# Reviewing a minibinder for peptide deformylase

Peptide deformylase is the enzyme that removes the formyl group from the first methionine of newly made proteins. The site considered here combines exposed strands with a neighboring helical region rich in basic side chains.

Target sequence: MNEADFSGAAATAQATPILIAPQAVLRQKGRVVRPEDMAALREGLPGMFAAMYQAPGIGLAAPQIGISMRYAIVDLGEEDAREPIVLINPEIISESEVLHSREEGCLSLPNQYAEVVRPEAVRVRYTSLAGEQIERDVDGLLATCIQHEIDHLDGVLFVDHLSALRRNMILRRLAKEQKAKRG

Starting minibinder, 71 residues: GVTLVPIPNENQPGVTGYVGIEEVDGEEKFLLYYPYPDGTYTEELVDADDFSEEEKADIRRRVQAAAEAQQ

Predicted starting complex, target first:
Amino acid sequence: MNEADFSGAAATAQATPILIAPQAVLRQKGRVVRPEDMAALREGLPGMFAAMYQAPGIGLAAPQIGISMRYAIVDLGEEDAREPIVLINPEIISESEVLHSREEGCLSLPNQYAEVVRPEAVRVRYTSLAGEQIERDVDGLLATCIQHEIDHLDGVLFVDHLSALRRNMILRRLAKEQKAKRG
Amino acid sequence: GVTLVPIPNENQPGVTGYVGIEEVDGEEKFLLYYPYPDGTYTEELVDADDFSEEEKADIRRRVQAAAEAQQ
């Protein structure tokens, strides 16, 4: 099965629960995906895509569903024209000097948003589901999304790019909102 | 106007945020202002209880000192 097959299988899969900060796994560095991990990885993809699509979101990293491994999914496509990407062991190998600000949110920090400054363009290296080593130059929203998801694999949340004052404010507000929901 | 004091951010090159204090309907609110390198900005009034007591005390002290220096 390829990326499109797993994306399509999401329609009948049960969405895997998305973990909310400050869950400890969100701060761990994920371990490298090995060939022996691929069967379990593929088995979990329909639920992972379902979780991302139903939230909704355009990216989701394995730590956000409780798996401390170095893979993530991205899909910037519309519902009727999906464009799924599976990033296995992704690595940013170069960054533009040009920076861009963009409002970011995270499925693990619901209702929290902030402008984050990042390289406008990056060159990313990763392994595809087929086992092929891919290098791509990406820019714009895709570059932002890939950098955001790779951060998750290093235990980094988007608020970590902000000043400590603003980061702590956002995390405190999130904690209050989560406590109110549990009653 | 509102006296603003800088919040340096080494994590976002070229971004220095600012904080000030504003009274809205008799209540103290914290105004966050962030100009970005691309010419855009964000501005947000934040409830006081989103900050720790230590953070609020530091902000009040710094805003007061800056306001007095302008006189």

All structures and outcomes here are computed rather than measured, with each effect on binding assessed from the interface of a predicted complex. Each step mutates the baseline, meaning the best design so far, and is compared with it. Mutated positions always belong to the binder.

## Step 1: E to K at position 55

E55, in the binder's first helix, rests against target L165 and forms a salt bridge with target R172. With lysine here, the design ranks far lower. The complex has no reliable predicted arrangement, plausibly because a positive charge now faces the arginine.

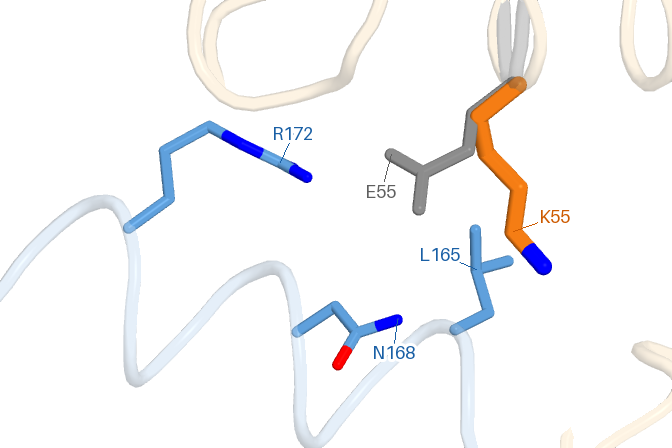
E to K at position 55 is overlaid on the earlier pose, with the old side chain gray, the new one orange, and target L165, N168 and R172 blue. These views use one predicted model apiece and draw its polar contacts as dashes; the discussion ignores those that don't recur across predictions.

## Step 2: D to H at position 38, F to S at position 51

Both residues lie in loops: D38 hydrogen bonds to target S101, and F51 covers target L165 and M169. Computed binding drops sharply, and the binder's placement becomes uncertain. Trading an aromatic ring for a small polar group probably exposes the hydrophobic patch, though the histidine may also contribute.

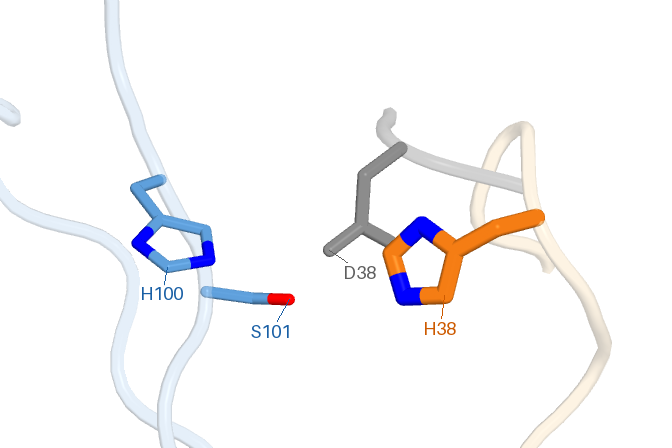
D to H at position 38 is overlaid on the earlier pose beside target H100 and S101.

## Step 3: L to V at position 32

L32, on the second strand, leans against target M169. The mutation is predicted to be harmful. Valine only grazes the methionine, suggesting that it is too short. Binder Y36 and T42 also lose contact with target S101 and E115, respectively, although binder D47 gains a salt bridge to target K176.

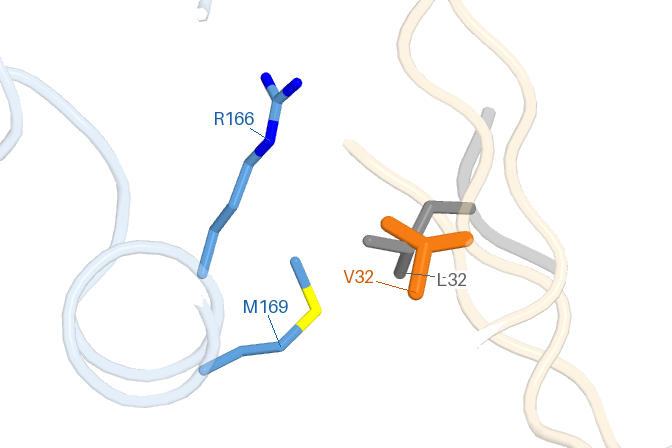
L to V at position 32 appears with target R166 and M169.

## Step 4: N to T at position 9

Loop residue N9 hydrogen bonds to the backbone of target H161 and touches target L162. The threonine variant is expected to be a weaker binder. T9 merely brushes target S163. Despite new contacts elsewhere, binder N11 and Q12 lose bonds to the target backbone at L162 and V117, and binder D49 loses its salt bridge. The branched side chain may shift the loop.

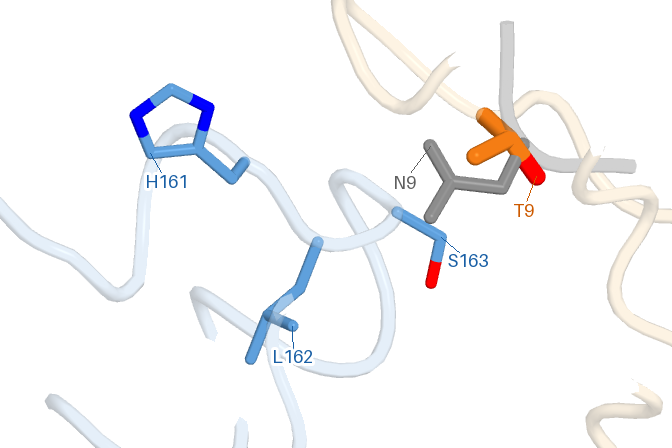
N to T at position 9 is shown with target H161, L162 and S163.

## Step 5: L to Y at position 32, Y to L at position 34

On the second strand, L32 meets target M169 and Y34 lies against target R166. Swapping them is predicted to be very harmful. No dependable binding mode emerges, so the large and small side chains seem not to be interchangeable, though neither mutation can be singled out.

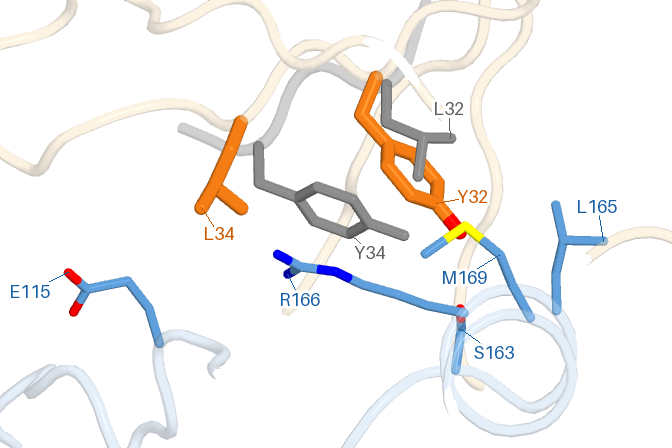
L to Y at position 32 and Y to L at position 34 are overlaid on the earlier pose near target L165, R166 and M169.

## Step 6: I to F at position 59

I59 reaches from the first helix to target L165. Computed binding goes down with phenylalanine. The ring touches the same leucine, so the contacts do not explain the loss; its bulk may simply fit less well.

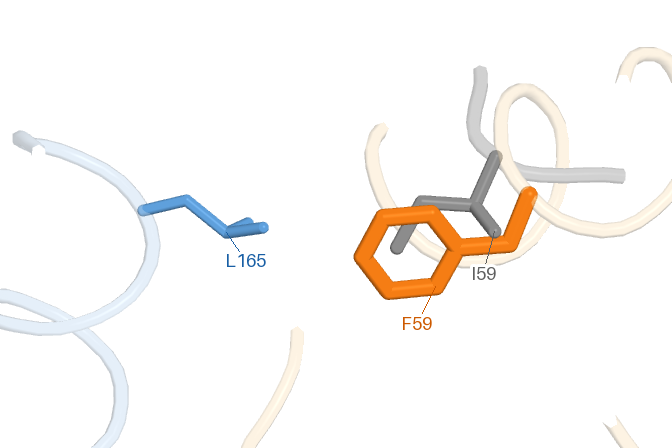
I to F at position 59 appears beside target L165.

## Step 7: E to Y at position 44, D to W at position 50

E44, on the third strand, pairs with target R173. Loop residue D50 touches that arginine, forms a salt bridge with target K176 and bonds through its own backbone to target R172. This variant ranks far below the baseline and cannot be placed with confidence. Replacing acids with bulky aromatics likely spoils the charge match with the basic helix, the fit, or both.

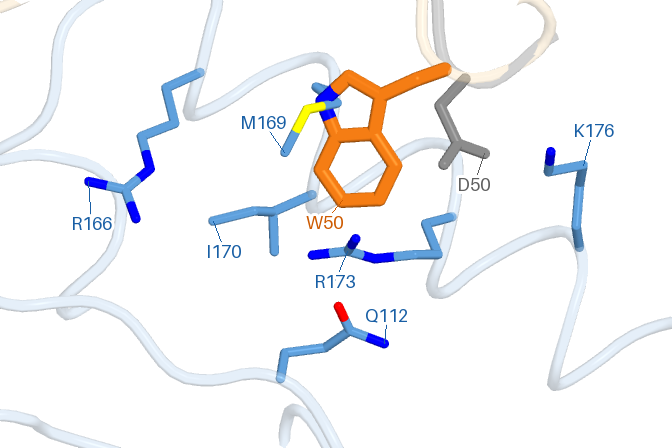
D to W at position 50 is overlaid on the earlier pose near target M169, R173 and K176.

## Step 8: D to N at position 38

D38 hydrogen bonds to target S101. Its neutral counterpart is predicted to be harmless but no improvement, so the baseline stays. N38 makes no lasting target contact, which suggests that this bond is dispensable.

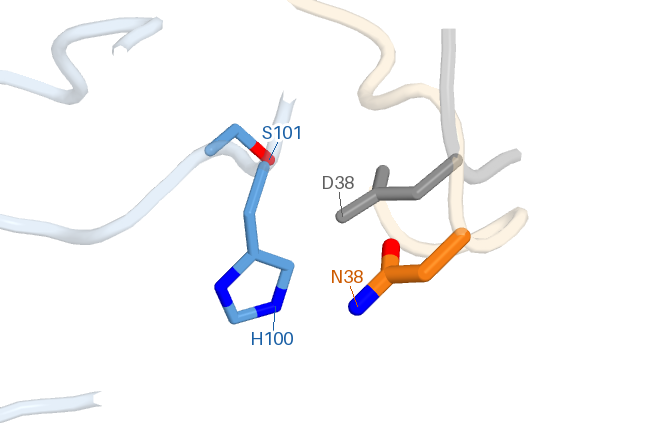
D to N at position 38 is shown with target H100 and S101.

## Step 9: D to Q at position 38, I to T at position 59

D38 bonds to target S101, while I59 sits against target L165. A weaker binder is expected from this pair. Q38 bonds to both the side chain and backbone of S101, and binder Y34 gains a bond to target S163, but T59 loses steady contact with the target. Reduced hydrophobic cover on L165 is the likelier cause, although neither mutation is tested alone.

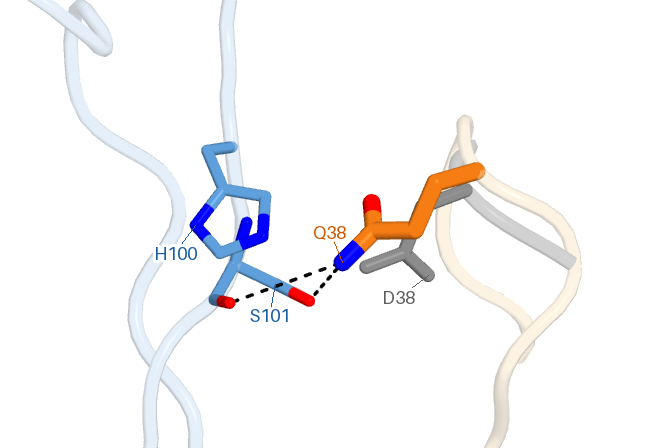
D to Q at position 38 appears with target H100 and S101.

## Step 10: Y to W at position 36

Y36, on the second strand, lies across target S101, E115 and V117 and hydrogen bonds to target R166. Tryptophan sends computed binding down steeply, leaving no trustworthy model of the complex. The larger ring has no hydroxyl and probably cannot reproduce tyrosine's fit.

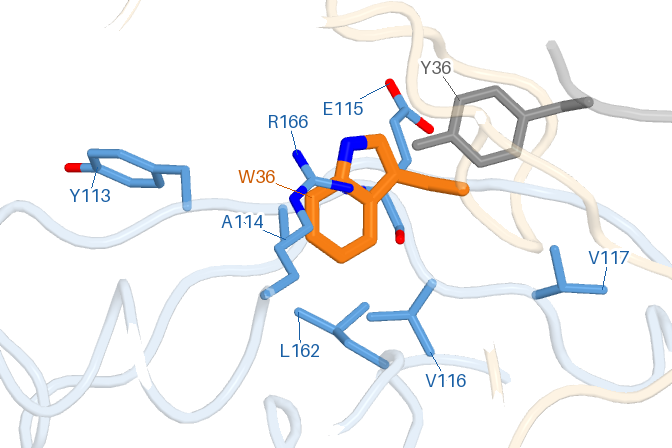
Y to W at position 36 is overlaid on the earlier pose near target E115, V117 and R166.

## Step 11: N to D at position 9

N9 bonds to the backbone of target H161 and contacts target L162. Aspartate is predicted to be helpful, and this variant becomes the baseline. D9 gives up those contacts and only skims target S163 and A164, so direct contacts do not explain the gain. A negative charge may suit the start of the target's basic helix, an advantage threonine would lack.

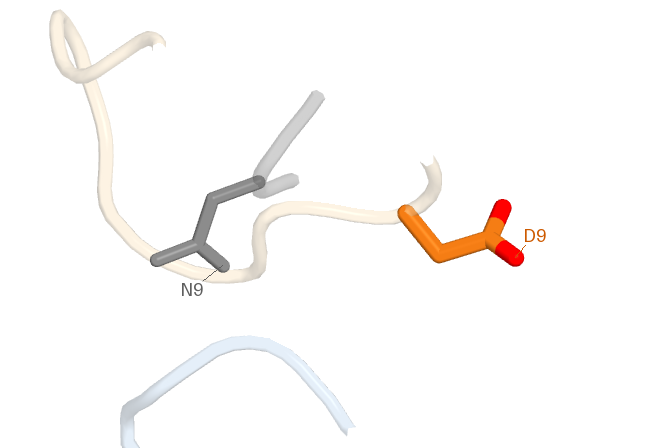
N to D at position 9 is shown with the old binder overlaid on the new pose.

## Step 12: E to N at position 55

E55 touches target L165 and pairs with target R172. The variant ranks about level with the baseline and is not carried forward. N55 keeps the leucine contact without the salt bridge, while the backbone bond to R172 passes from binder D50 to D49. Lysine's penalty in step 1 therefore probably reflects repulsion or poor fit more than the missing bridge.

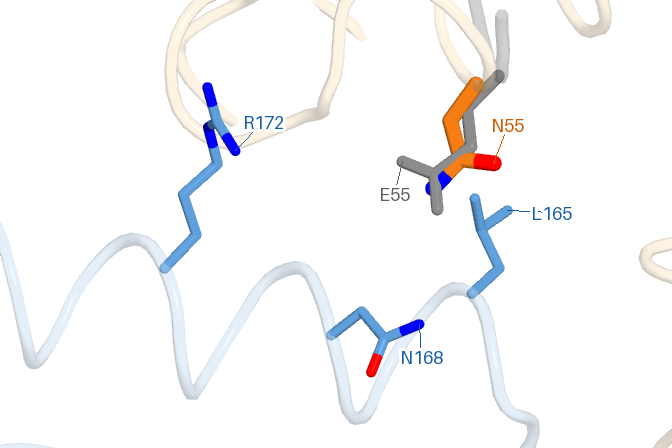
E to N at position 55 appears with target L165, N168 and R172.

## Step 13: L to F at position 32, F to V at position 51

In this baseline, L32 lightly contacts target R166 and M169, and F51 covers target L165 and M169. The result is expected to be a much weaker binder, with no well-defined position on the target. A ring at 32 apparently cannot stand in for the one at 51, and it may cause crowding of its own.

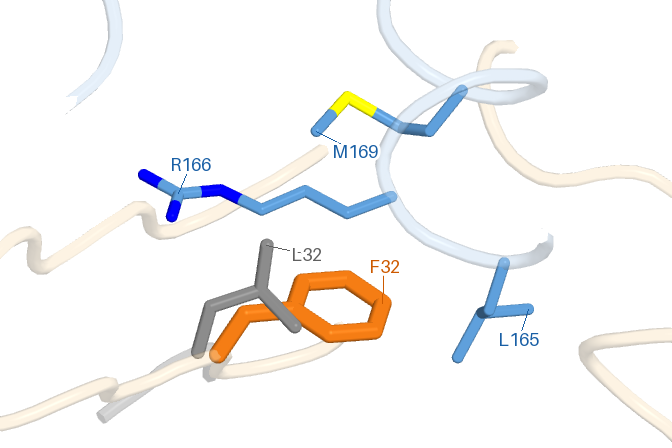
L to F at position 32 is overlaid on the earlier pose beside target L165, R166 and M169.

## Step 14: Y to T at position 41, S to A at position 52

Y41, on the third strand, has no consistent target contact, and loop residue S52 just reaches target R172. Computed binding goes up, and both mutations join D9 in the baseline. T41 stays off the target and A52 still grazes R172, so the contacts offer no explanation. An indirect effect, such as threonine's preference for strands, is possible.

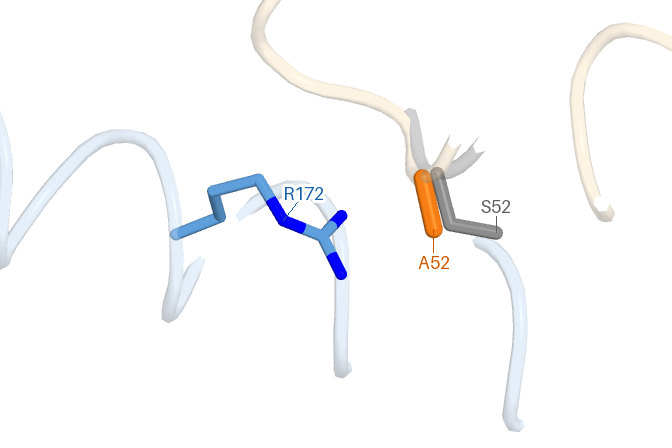
S to A at position 52 is shown beside target R172.

## Step 15: Q to V at position 12

Loop residue Q12 now hydrogen bonds to the backbone of target E115 and V117 and rests against target V117 and H161. The valine variant ranks far lower. V12 retains only the packing against V117, and binder P13 leaves target L99, although binder N11 gains contacts with target D160 and H161. The likely cost is the loss of glutamine's amide, which can pair with an exposed strand backbone.

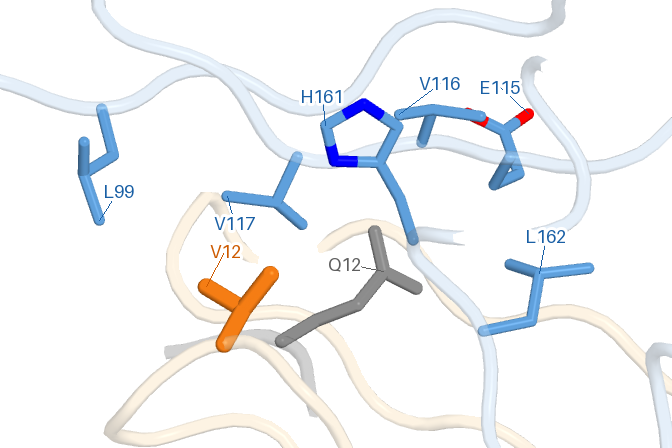
Q to V at position 12 appears with target L99, E115, V117 and H161.

## Step 16: L to V at position 32, A to S at position 52

L32 makes glancing contact with target R166 and M169, as A52 does with target R172. Together the mutations are predicted to be harmful. V32 skims only M169, S52 still brushes R172, and binder D50 loses contact with M169, while binder E10 gains a bond to the backbone of target S163. The result echoes valine's effect in step 3, but restoring serine may also contribute.

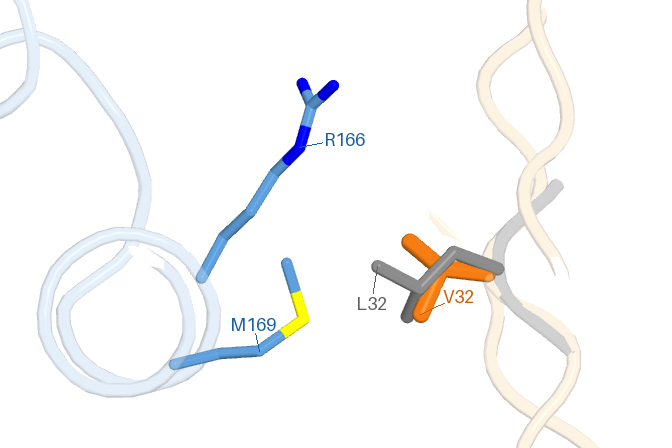
L to V at position 32 is shown beside target R166 and M169.

## Step 17: Q to I at position 12, Y to M at position 34

Q12 bonds to the backbone of target E115 and V117, and Y34 lies along target R166. Computed binding falls. I12 touches V117 without hydrogen bonding, M34 keeps the R166 contact, and binder I7 and E10 gain contacts with target R166 and S163, respectively. As in step 15, the missing amide is a plausible cause, though methionine's share is unknown.

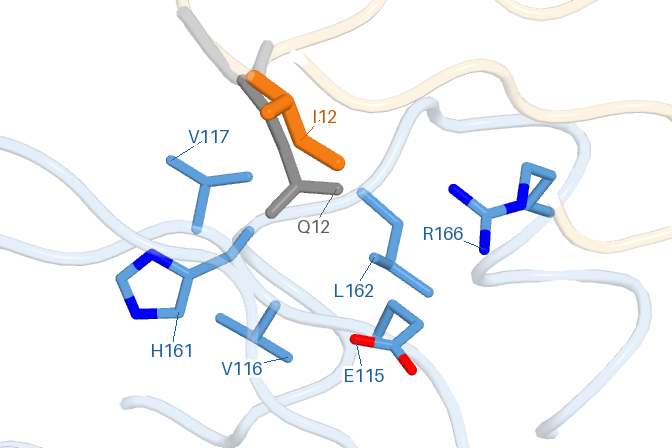
Q to I at position 12 appears with target E115, V117 and H161.

## The final design

The best design comes from step 14 and ranks far higher than the start, with a confidently predicted interface. It carries N to D at position 9, Y to T at position 41 and S to A at position 52.

Final sequence: GVTLVPIPDENQPGVTGYVGIEEVDGEEKFLLYYPYPDGTTTEELVDADDFAEEEKADIRRRVQAAAEAQQ

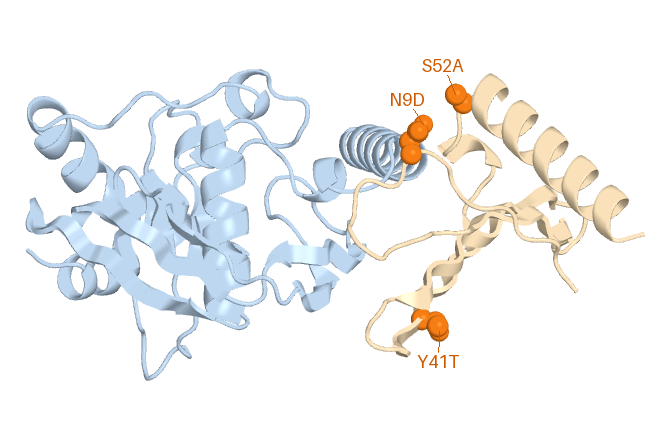
The whole final complex shows the target in pale blue and the binder in pale orange, with side chains that differ from the start as orange spheres.

## What this target wants from a binder

The predictions favor hydrophobic cover over target L165 and M169, supplied by binder I7, V46, F51 and I59, with L32 alongside. Toward the target's strands, they favor glutamine at 12 for backbone hydrogen bonds and tyrosine at 36, which joins binder Y34 in contacting target R166. Acids at binder positions 44, 49, 50 and 55 complement target R172, R173 and K176, although asparagine is tolerated at 55, as it is at 38. The predicted gains come from positions with little direct contact in the final complex: aspartate at 9, and threonine at 41 together with alanine at 52.

The predictions disfavor lysine at 55, threonine at 9, valine at 12 or 32, tryptophan at 36 and phenylalanine at 59. Paired mutations also argue, less directly, against shrinking F51, making position 59 polar or replacing the acids at 44 and 50 with aromatics.